This site asks a binder to do two opposing jobs at once. Its helices present greasy phenylalanine, leucine and tyrosine side chains that need covering, yet arginine, lysine and acidic residues lie close by and punish a surface that is merely oily. The target is an acyl-CoA dehydrogenase/oxidase C-terminal domain-containing protein from bacteria, and the binder is a three-helix miniprotein of 69 residues. Every structure and every binding outcome here was computed; nobody has measured whether any of these designs binds.

Target sequence: MVSFDFNRAFIALCAVGAALQSLEETVEYTKTRQAFGRPLAKFEGVSFQVAEHLTVLEGARLIAYKCLWLKDQGLPHTKESAMSKWLGPKAAVEAIHACLILHGHYGYNQESPLEQRMRDVIGLEIGDGPPEIMKGIVAREVYGREFMSYR

Starting binder: MDISKMTIEELEALAKELVEKLKKRGIDLEGFASSLRRARKSAKRYPGSESVKKMALLMDALYAEVKKQ

The predicted pose of the binder on its target:
């Protein structure tokens, strides 16, 4: 069996992958779908959303890879594992949600891969350490055990 | 087990286990396979770490296993 730190980085990368696939499909959609006689891609309100989500997803992905690289160096990496595990699925849900909005009426139906991907990513967010547990791990690295919140 | 030391055969076995766990969670394997395609591609851009290399190989094996379904 692999470590919890590896499993969490793996989950983060899977969630980011679903969102990156969704963004790729949405980019192509916005090149052909029109509003007011122009492709959606020509509106900054559309293209800037894509840029923002891609940026956050890239960050989450790099944290997961940083975790794996730190592990190879024999360095502490539990913080990066926890960061990637809470951020990856959260960023992915937000990106896929933006994709659904951009597809408008056609993007939200039972046959759409976007809806199923969002449900799957939410499942990944909850499993193997939910966000509050992951944030607790990160906070422990910042504040030390003396200031741990305890519930 | 340290993923960086796993053989290709061990990674393939792990991929089969992961597919079964995903099925038990009710995750749509077809949609998941699409996600793996993107993750595979991204992982290949970071060849300098054995753990990242093994992660990429695991995702290749996982994608292949999902496509058999």

In the starting model, binder Met55, Leu58 and Met59 on helix 3 covered target Phe6, Phe10 and Leu13. Helix 2 ran along target helix residues such as Cys14, Ala18 and Gln21, and binder Ser49, Glu50 and Ser51 met target Asp72. That design was the first baseline. Each candidate below was compared with the baseline of its moment.

## Candidate 1: A43S

After A43S, the predicted affinity for the target was about the same, so the baseline stayed as it was. Position 43 is on helix 2, where Ala43 only grazed target Tyr65. Ser43 packed against that tyrosine and formed a hydrogen bond to it through its own backbone. Elsewhere, binder Lys21 gained a salt bridge with target Asp128, while Leu18 lost its packing on Phe10. Serine is barely larger than alanine, which probably explains why so little changed.

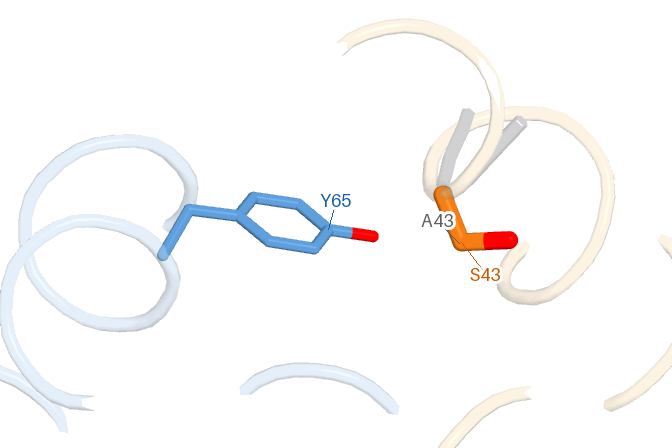
Close-up of A43S, with the old side chain in gray, the new one in orange and target Tyr65 in blue. In every panel, a dashed line is a polar contact in that particular model; a bond that most other predictions lack is treated as absent in the text.

## Candidate 2: E50K/M55S

For E50K/M55S, the predicted effect on binding was unfavorable, and neither replacement was kept. Both positions are on helix 3. Glu50 had made a backbone hydrogen bond to target Asp72, and Met55 had sat against Phe6, Phe10, Leu13 and Leu68. The new side chains could not be placed reliably, so only the old contacts can be read. Serine is small and polar, a likely poor substitute for methionine in a greasy pocket, but the two replacements were not separated.

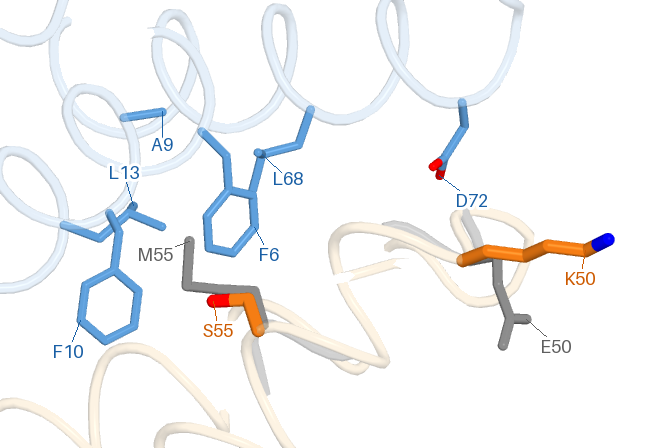
Close-up of E50K and M55S, with target Phe6, Ala9, Phe10, Leu13, Leu68 and Asp72.

## Candidate 3: D28Y/L36F/R38Q

The predicted outcome of D28Y/L36F/R38Q was a gain in binding to the target, and all three replacements entered the baseline. In the loop before helix 2, Asp28 had packed against target Gln116; Tyr28 instead made a backbone hydrogen bond to Asp120. On helix 2, Phe36 made no steady contact with the target, much like the Leu36 it replaced, while residue 38 exchanged packing on Leu20 for a hydrogen bond to Arg61. Binder Ile27 also reached Gly123 and Leu124. Removing an acidic side chain near target Asp120 may have eased repulsion, though no single replacement can claim the gain.

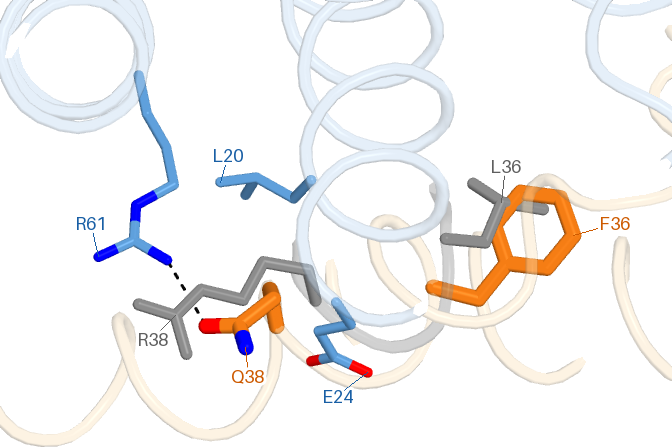
Close-up of L36F and R38Q, with the old binder laid onto the new pose and target Leu20, Glu24 and Arg61 shown.

## Candidate 4: L14Q/Q38M/L58E

The L14Q/Q38M/L58E variant showed much poorer predicted binding, and the baseline was retained. Leu14 on helix 1 had only brushed target Val2. Gln38 on helix 2 had hydrogen-bonded to Arg61, and Leu58 on helix 3 had packed against Phe6 and Phe10. None of the three new side chains had a dependable position. A charged glutamate facing two phenylalanines is a plausible cause, but the trial did not isolate it.

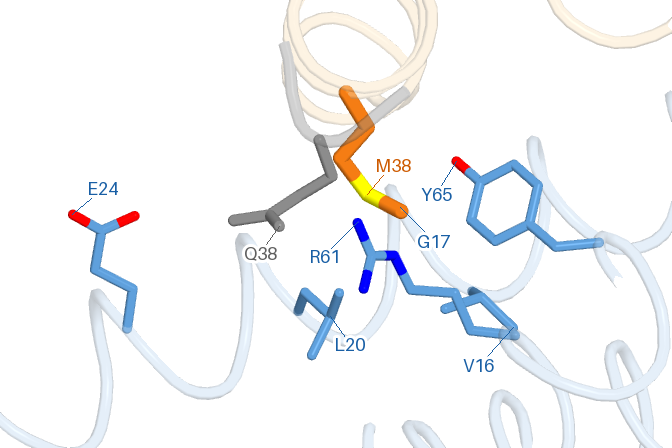
Close-up of Q38M, with target Val16, Gly17, Leu20, Glu24, Arg61 and Tyr65.

## Candidate 5: Y46F/S51T

After Y46F/S51T, the predicted affinity was about the same, and the baseline did not change. Residue 46, in the loop between helices 2 and 3, stayed against target Tyr65 and Trp69 as either tyrosine or phenylalanine. On helix 3, Thr51 kept the packing on Leu68 and both hydrogen bonds to Asp72, one from its side chain and one from its backbone, but lost the bond to Lys71. Binder Glu30 gained contacts with Gln116 and Asp120. Phenylalanine preserves the aromatic ring, which fits the small effect.

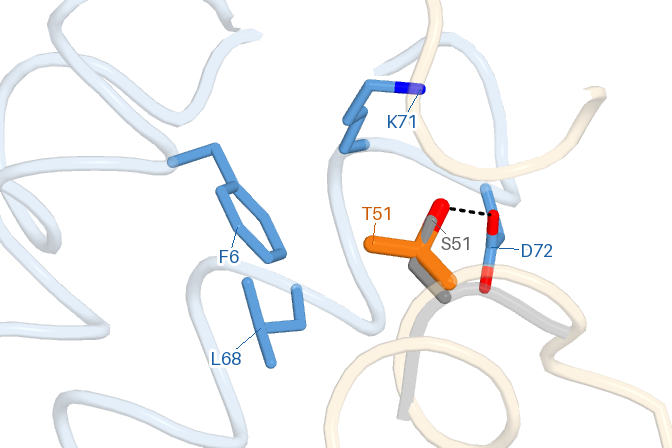
Close-up of S51T, with target Phe6, Leu68, Lys71 and Asp72.

## Candidate 6: Q38R

For Q38R, the predicted effect on binding was close to null, so Gln38 remained in the baseline. This replacement restored the original arginine on helix 2. It gave up the hydrogen bond to target Arg61, packed against Leu20 and formed a salt bridge with Glu24. Binder Ser51 also lost its bond to Lys71. One polar partnership seems to have been traded for another of similar worth. The result also makes R38Q a less likely main source of the gain in candidate 3.

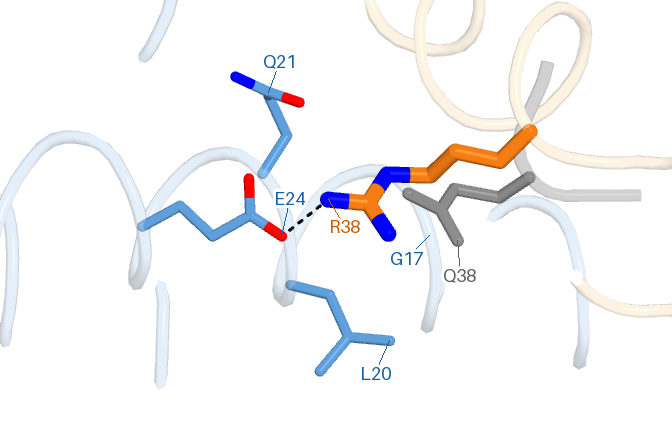
Close-up of Q38R, with the old binder laid onto the new pose and target Gly17, Leu20, Gln21 and Glu24 shown.

## Candidate 7: K21E/Y28S

The predicted outcome of K21E/Y28S was a gain in binding to the target, and both replacements were carried forward. Residue 21, on helix 1, had no steady target contact before or after. Ser28 kept the loop's backbone hydrogen bond to target Asp120 and also packed against Gln116. On helix 2, Gln38 and Ala39 gained contacts with Gly17, Arg61 and Leu13, while Ser42 lost its packing on Tyr65. A small polar side chain plausibly suits a loop beside Gln116 and Asp120, but the share owed to K21E is unknown.

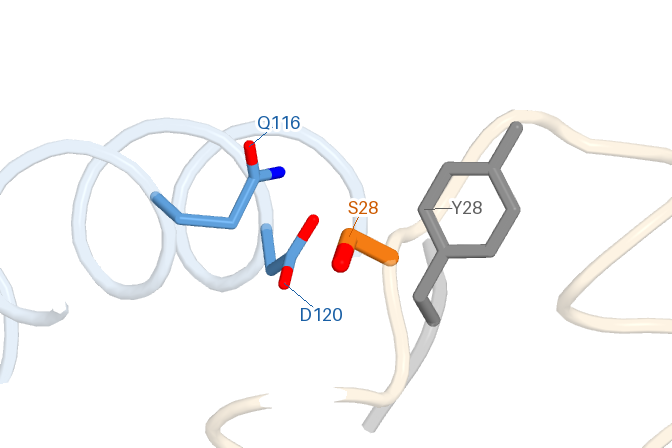
Close-up of Y28S, with target Gln116 and Asp120.

## Candidate 8: R25H/I27L

The R25H/I27L variant showed much poorer predicted binding, and neither replacement was kept. Arg25, on helix 1, had formed a salt bridge with target Asp128; His25 made no steady contact. In the following loop, Ile27 had packed against Asp120 and Leu124, whereas Leu27 touched only Asp120. The backbone bond between the two chains' Met1 residues also disappeared. Histidine is mostly uncharged near neutral pH, so it is probably a weaker partner for aspartate, but I27L may matter as much.

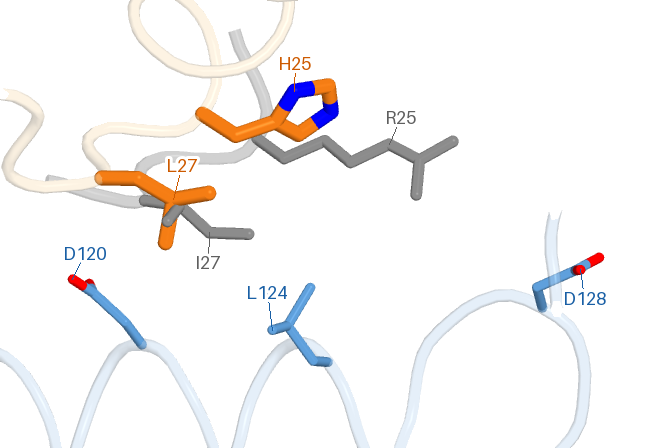
Close-up of R25H and I27L, with target Asp120, Leu124 and Asp128.

## Candidate 9: I27Y/Y46M/M55W

After I27Y/Y46M/M55W, the predicted affinity was much lower, and the baseline stood. Tyr27 actually gained contacts, including a side-chain hydrogen bond to the backbone of target Gly123. Met46 kept Leu62 and Tyr65 but lost Trp69. On helix 3, Trp55 lost Phe10 and picked up Tyr65. Binder Gly31 and Phe32 also lost contacts with Arg117 and Ala18. Tryptophan may be too bulky where methionine had fitted, although three replacements together leave the cause open.

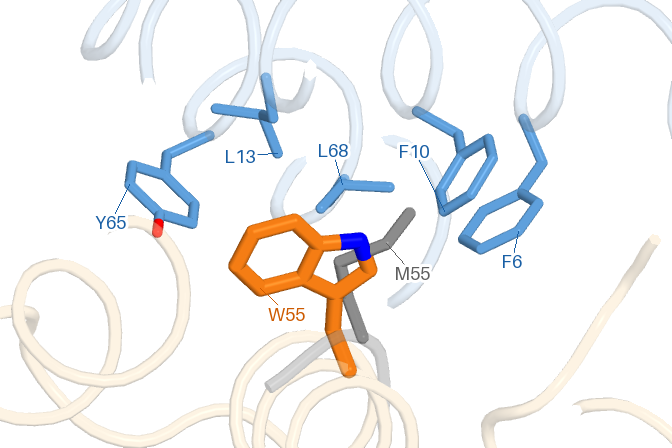
Close-up of M55W, with target Phe6, Phe10, Leu13, Tyr65 and Leu68.

## Candidate 10: S34E/S35G

For S34E/S35G, the predicted effect on binding was favorable, and both replacements joined the baseline. These neighbors are on helix 2. Glu34 packed against target Gln21 as Ser34 had. Ser35 had packed against Gly17 and Ala18, and Gly35 only skimmed them. Binder Ser28 gained a side-chain hydrogen bond to Asp120, while Phe32 lost Cys14. Glycine may have relieved crowding against this part of the target, but the two replacements were never tested apart.

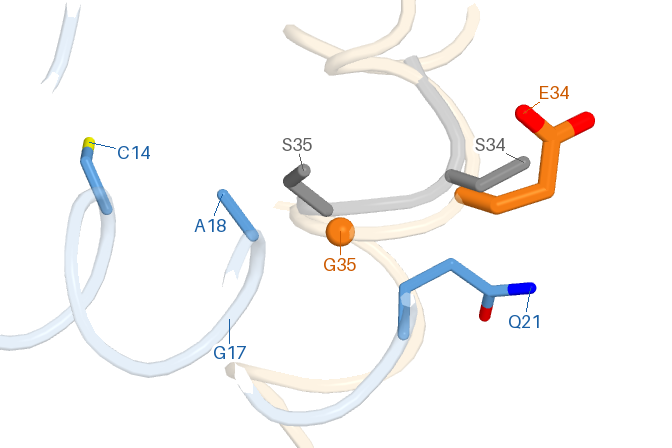
Close-up of S34E and S35G, with target Cys14, Gly17, Ala18 and Gln21.

## Candidate 11: K41E

The predicted outcome of K41E was a large loss of binding to the target, so Lys41 stayed. On helix 2, Lys41 had lightly touched target Arg61 and Tyr65; Glu41 had no steady contact. Gln38 lost its backbone bond to Arg61 and Ala39 its packing on Leu13, while Phe32 and Met59 gained contacts. An acidic side chain near Arg61 might have been expected to help, so these contacts do not explain the size of the loss.

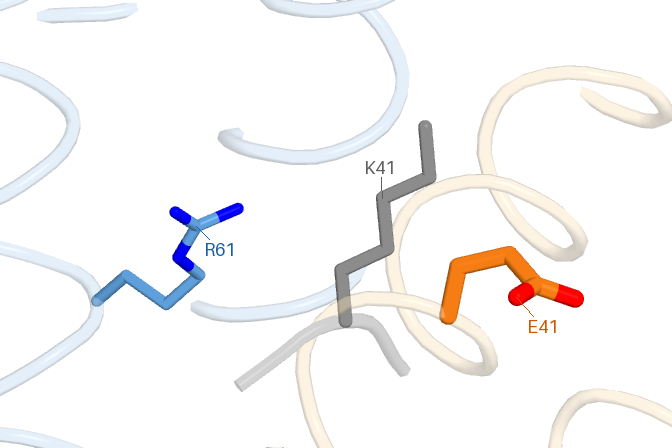
Close-up of K41E, with target Arg61.

## Candidate 12: L29R/E30F

The L29R/E30F variant showed poorer predicted binding, and the baseline was left alone. Leu29, in the loop, had made a backbone hydrogen bond to target Asp120; Arg29 packed against Gln116 instead. Glu30, at the start of helix 2, had grazed several residues, and Phe30 grazed only Asp120. Neighboring Ser28 lost its hydrogen bonds to Gln116 and Asp120. Losing these polar ties is a reasonable explanation, though it cannot be assigned to one replacement.

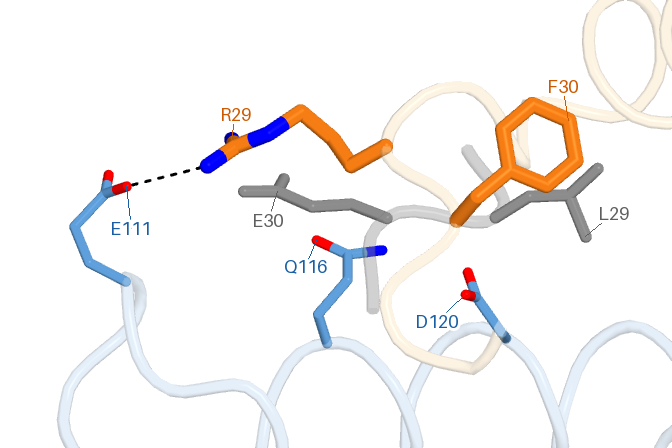
Close-up of L29R and E30F, with the old binder laid onto the new pose and target Glu111, Gln116 and Asp120 shown.

## Candidate 13: M1E/S42E

After M1E/S42E, the predicted affinity was much lower, and neither replacement was adopted. Binder Met1 had shared a backbone hydrogen bond with target Met1 and packed against Val2; Glu1 only skimmed that end of the target. On helix 2, Ser42's hydrogen bond to Arg61 became a salt bridge, as opposite charges would suggest. Meanwhile, Ser28 and Leu29 lost bonds to Asp120. The new salt bridge evidently did not make up for whatever else went wrong.

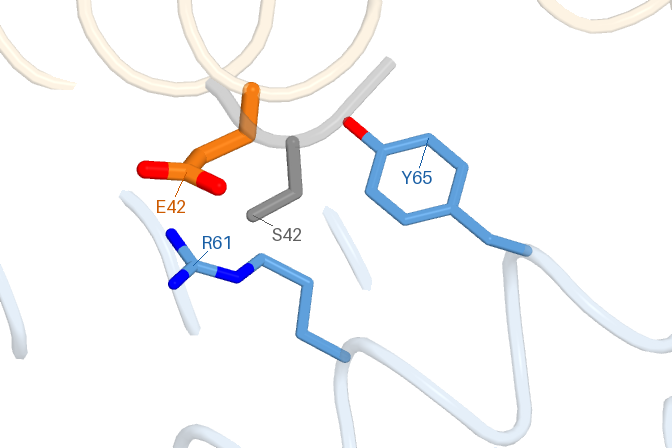
Close-up of S42E, with target Arg61 and Tyr65.

## Candidate 14: A43L

For A43L, the predicted effect on binding was unfavorable, and Ala43 was retained. Ala43 had only brushed target Tyr65, and Leu43 made no steady contact. Ser42 and Tyr46 gained hydrogen bonds to Tyr65 and Glu58, but Ser28 lost its side-chain bonds to Gln116 and Asp120, and Phe32 lost Arg117. Leucine's extra bulk probably fits poorly here, which agrees with the near-neutral result for the much smaller serine.

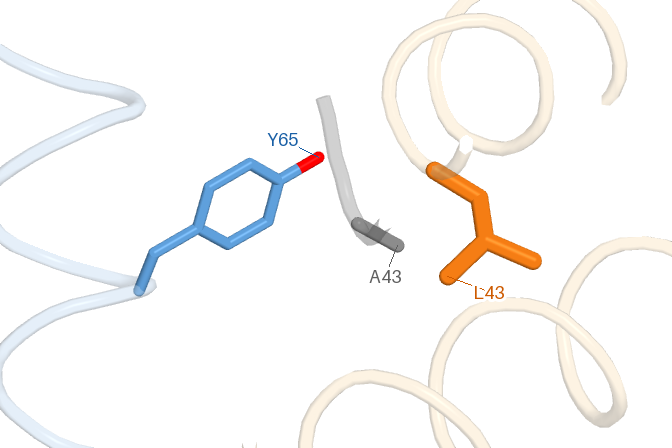
Close-up of A43L, with target Tyr65.

## Candidate 15: I27V/S51A

The predicted outcome of I27V/S51A was a large loss of binding to the target, and the baseline held. Val27 kept Asp120 but lost Gly123 and Leu124. Ala51 packed against Leu68 and kept its backbone hydrogen bond to Asp72, but lost the side-chain bond, since alanine has no hydroxyl. Ser28 and Leu29 also lost polar contacts with the target. The two replacements cannot be ranked against each other.

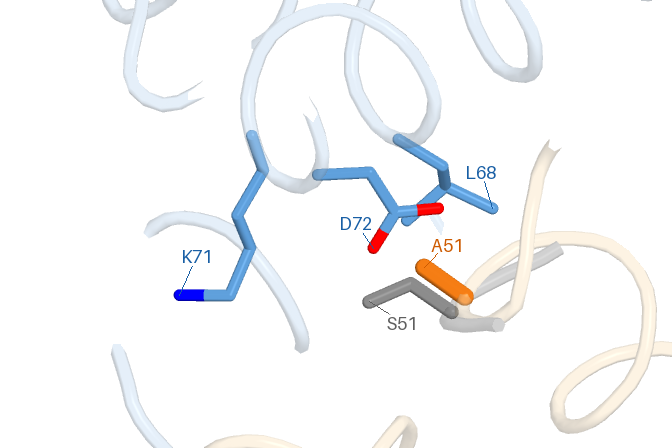
Close-up of S51A, with target Leu68, Lys71 and Asp72.

## Candidate 16: S49I

The S49I variant showed better predicted binding, and the replacement was carried forward. Ser49, in the loop before helix 3, had packed against target Trp69 and hydrogen-bonded to Asp72. Ile49 kept the tryptophan and gave up the bond. Gly31 gained a backbone bond to Asp120 and Phe32 regained Cys14, while Arg25 lost its salt bridge with Asp128. A greasy side chain probably suits Trp69 better than serine did.

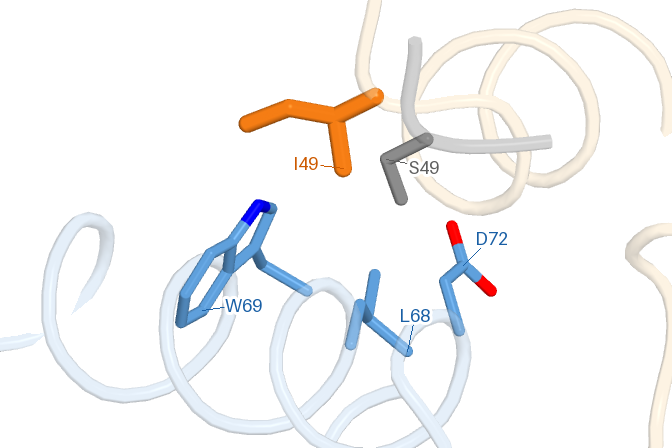
Close-up of S49I, with target Leu68, Trp69 and Asp72.

## Candidate 17: S51T

After S51T, the predicted affinity was much lower, so Ser51 remained. Thr51 kept the packing on target Leu68 and both hydrogen bonds to Asp72. Farther away, Ser42 lost its bond to Arg61 and Met59 its packing on Leu13. The same replacement had been nearly neutral alongside Y46F in an earlier baseline. The direct contacts do not explain the difference; sensitivity to the surrounding sequence is only a guess.

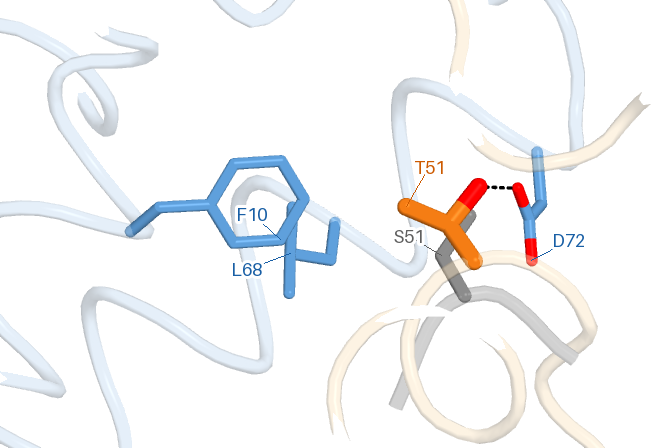
Close-up of S51T, with target Phe10, Leu68 and Asp72.

## The best design

The best design was the baseline left by S49I. It differed from the start by K21E, D28S, S34E, S35G, L36F, R38Q and S49I, and its predicted binding was far better than the start's.

Final binder: MDISKMTIEELEALAKELVEELKKRGISLEGFAEGFRQARKSAKRYPGIESVKKMALLMDALYAEVKKQ

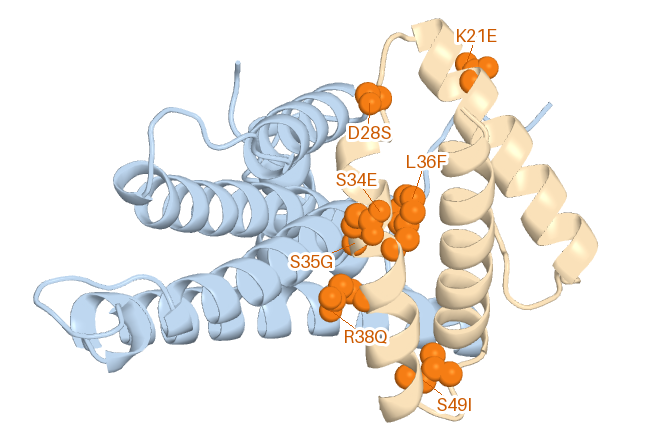
The whole final complex, with the target in pale blue, the binder in pale orange and the side chains that differ from the start as orange spheres.

## What this target wants from a binder

The predictions favor a greasy face on helix 3. Met55, Leu58 and Met59 cover target Phe10, with Met55 and Met59 also meeting Leu13. Serine or tryptophan at 55 and glutamate at 58 appeared only in losing combinations, so avoiding them is sensible but not proven residue by residue. Ile49 against Trp69 has firmer support, because S49I was tested alone.

Near Asp120 and Gln116, a small polar residue such as Ser28 looks suitable. Ile27 is best left alone: leucine, tyrosine and valine all came with large predicted losses, though always beside other replacements. An aromatic residue at 46 suits Tyr65; phenylalanine was tolerated, while methionine appeared only in a losing combination.

On helix 2, the predictions favor Lys41, which pairs with Glu24 in the final model, and a small residue at 43. Gln38 and Arg38 scored alike when compared directly. Gly35 and Glu34 are supported only as a pair. At 51, serine is the safest choice: it bonds to Asp72, and threonine's predicted effect depended on the background. The broader caution is that a new salt bridge or hydrogen bond did not guarantee better predicted binding, so a replacement should be judged by the whole interface.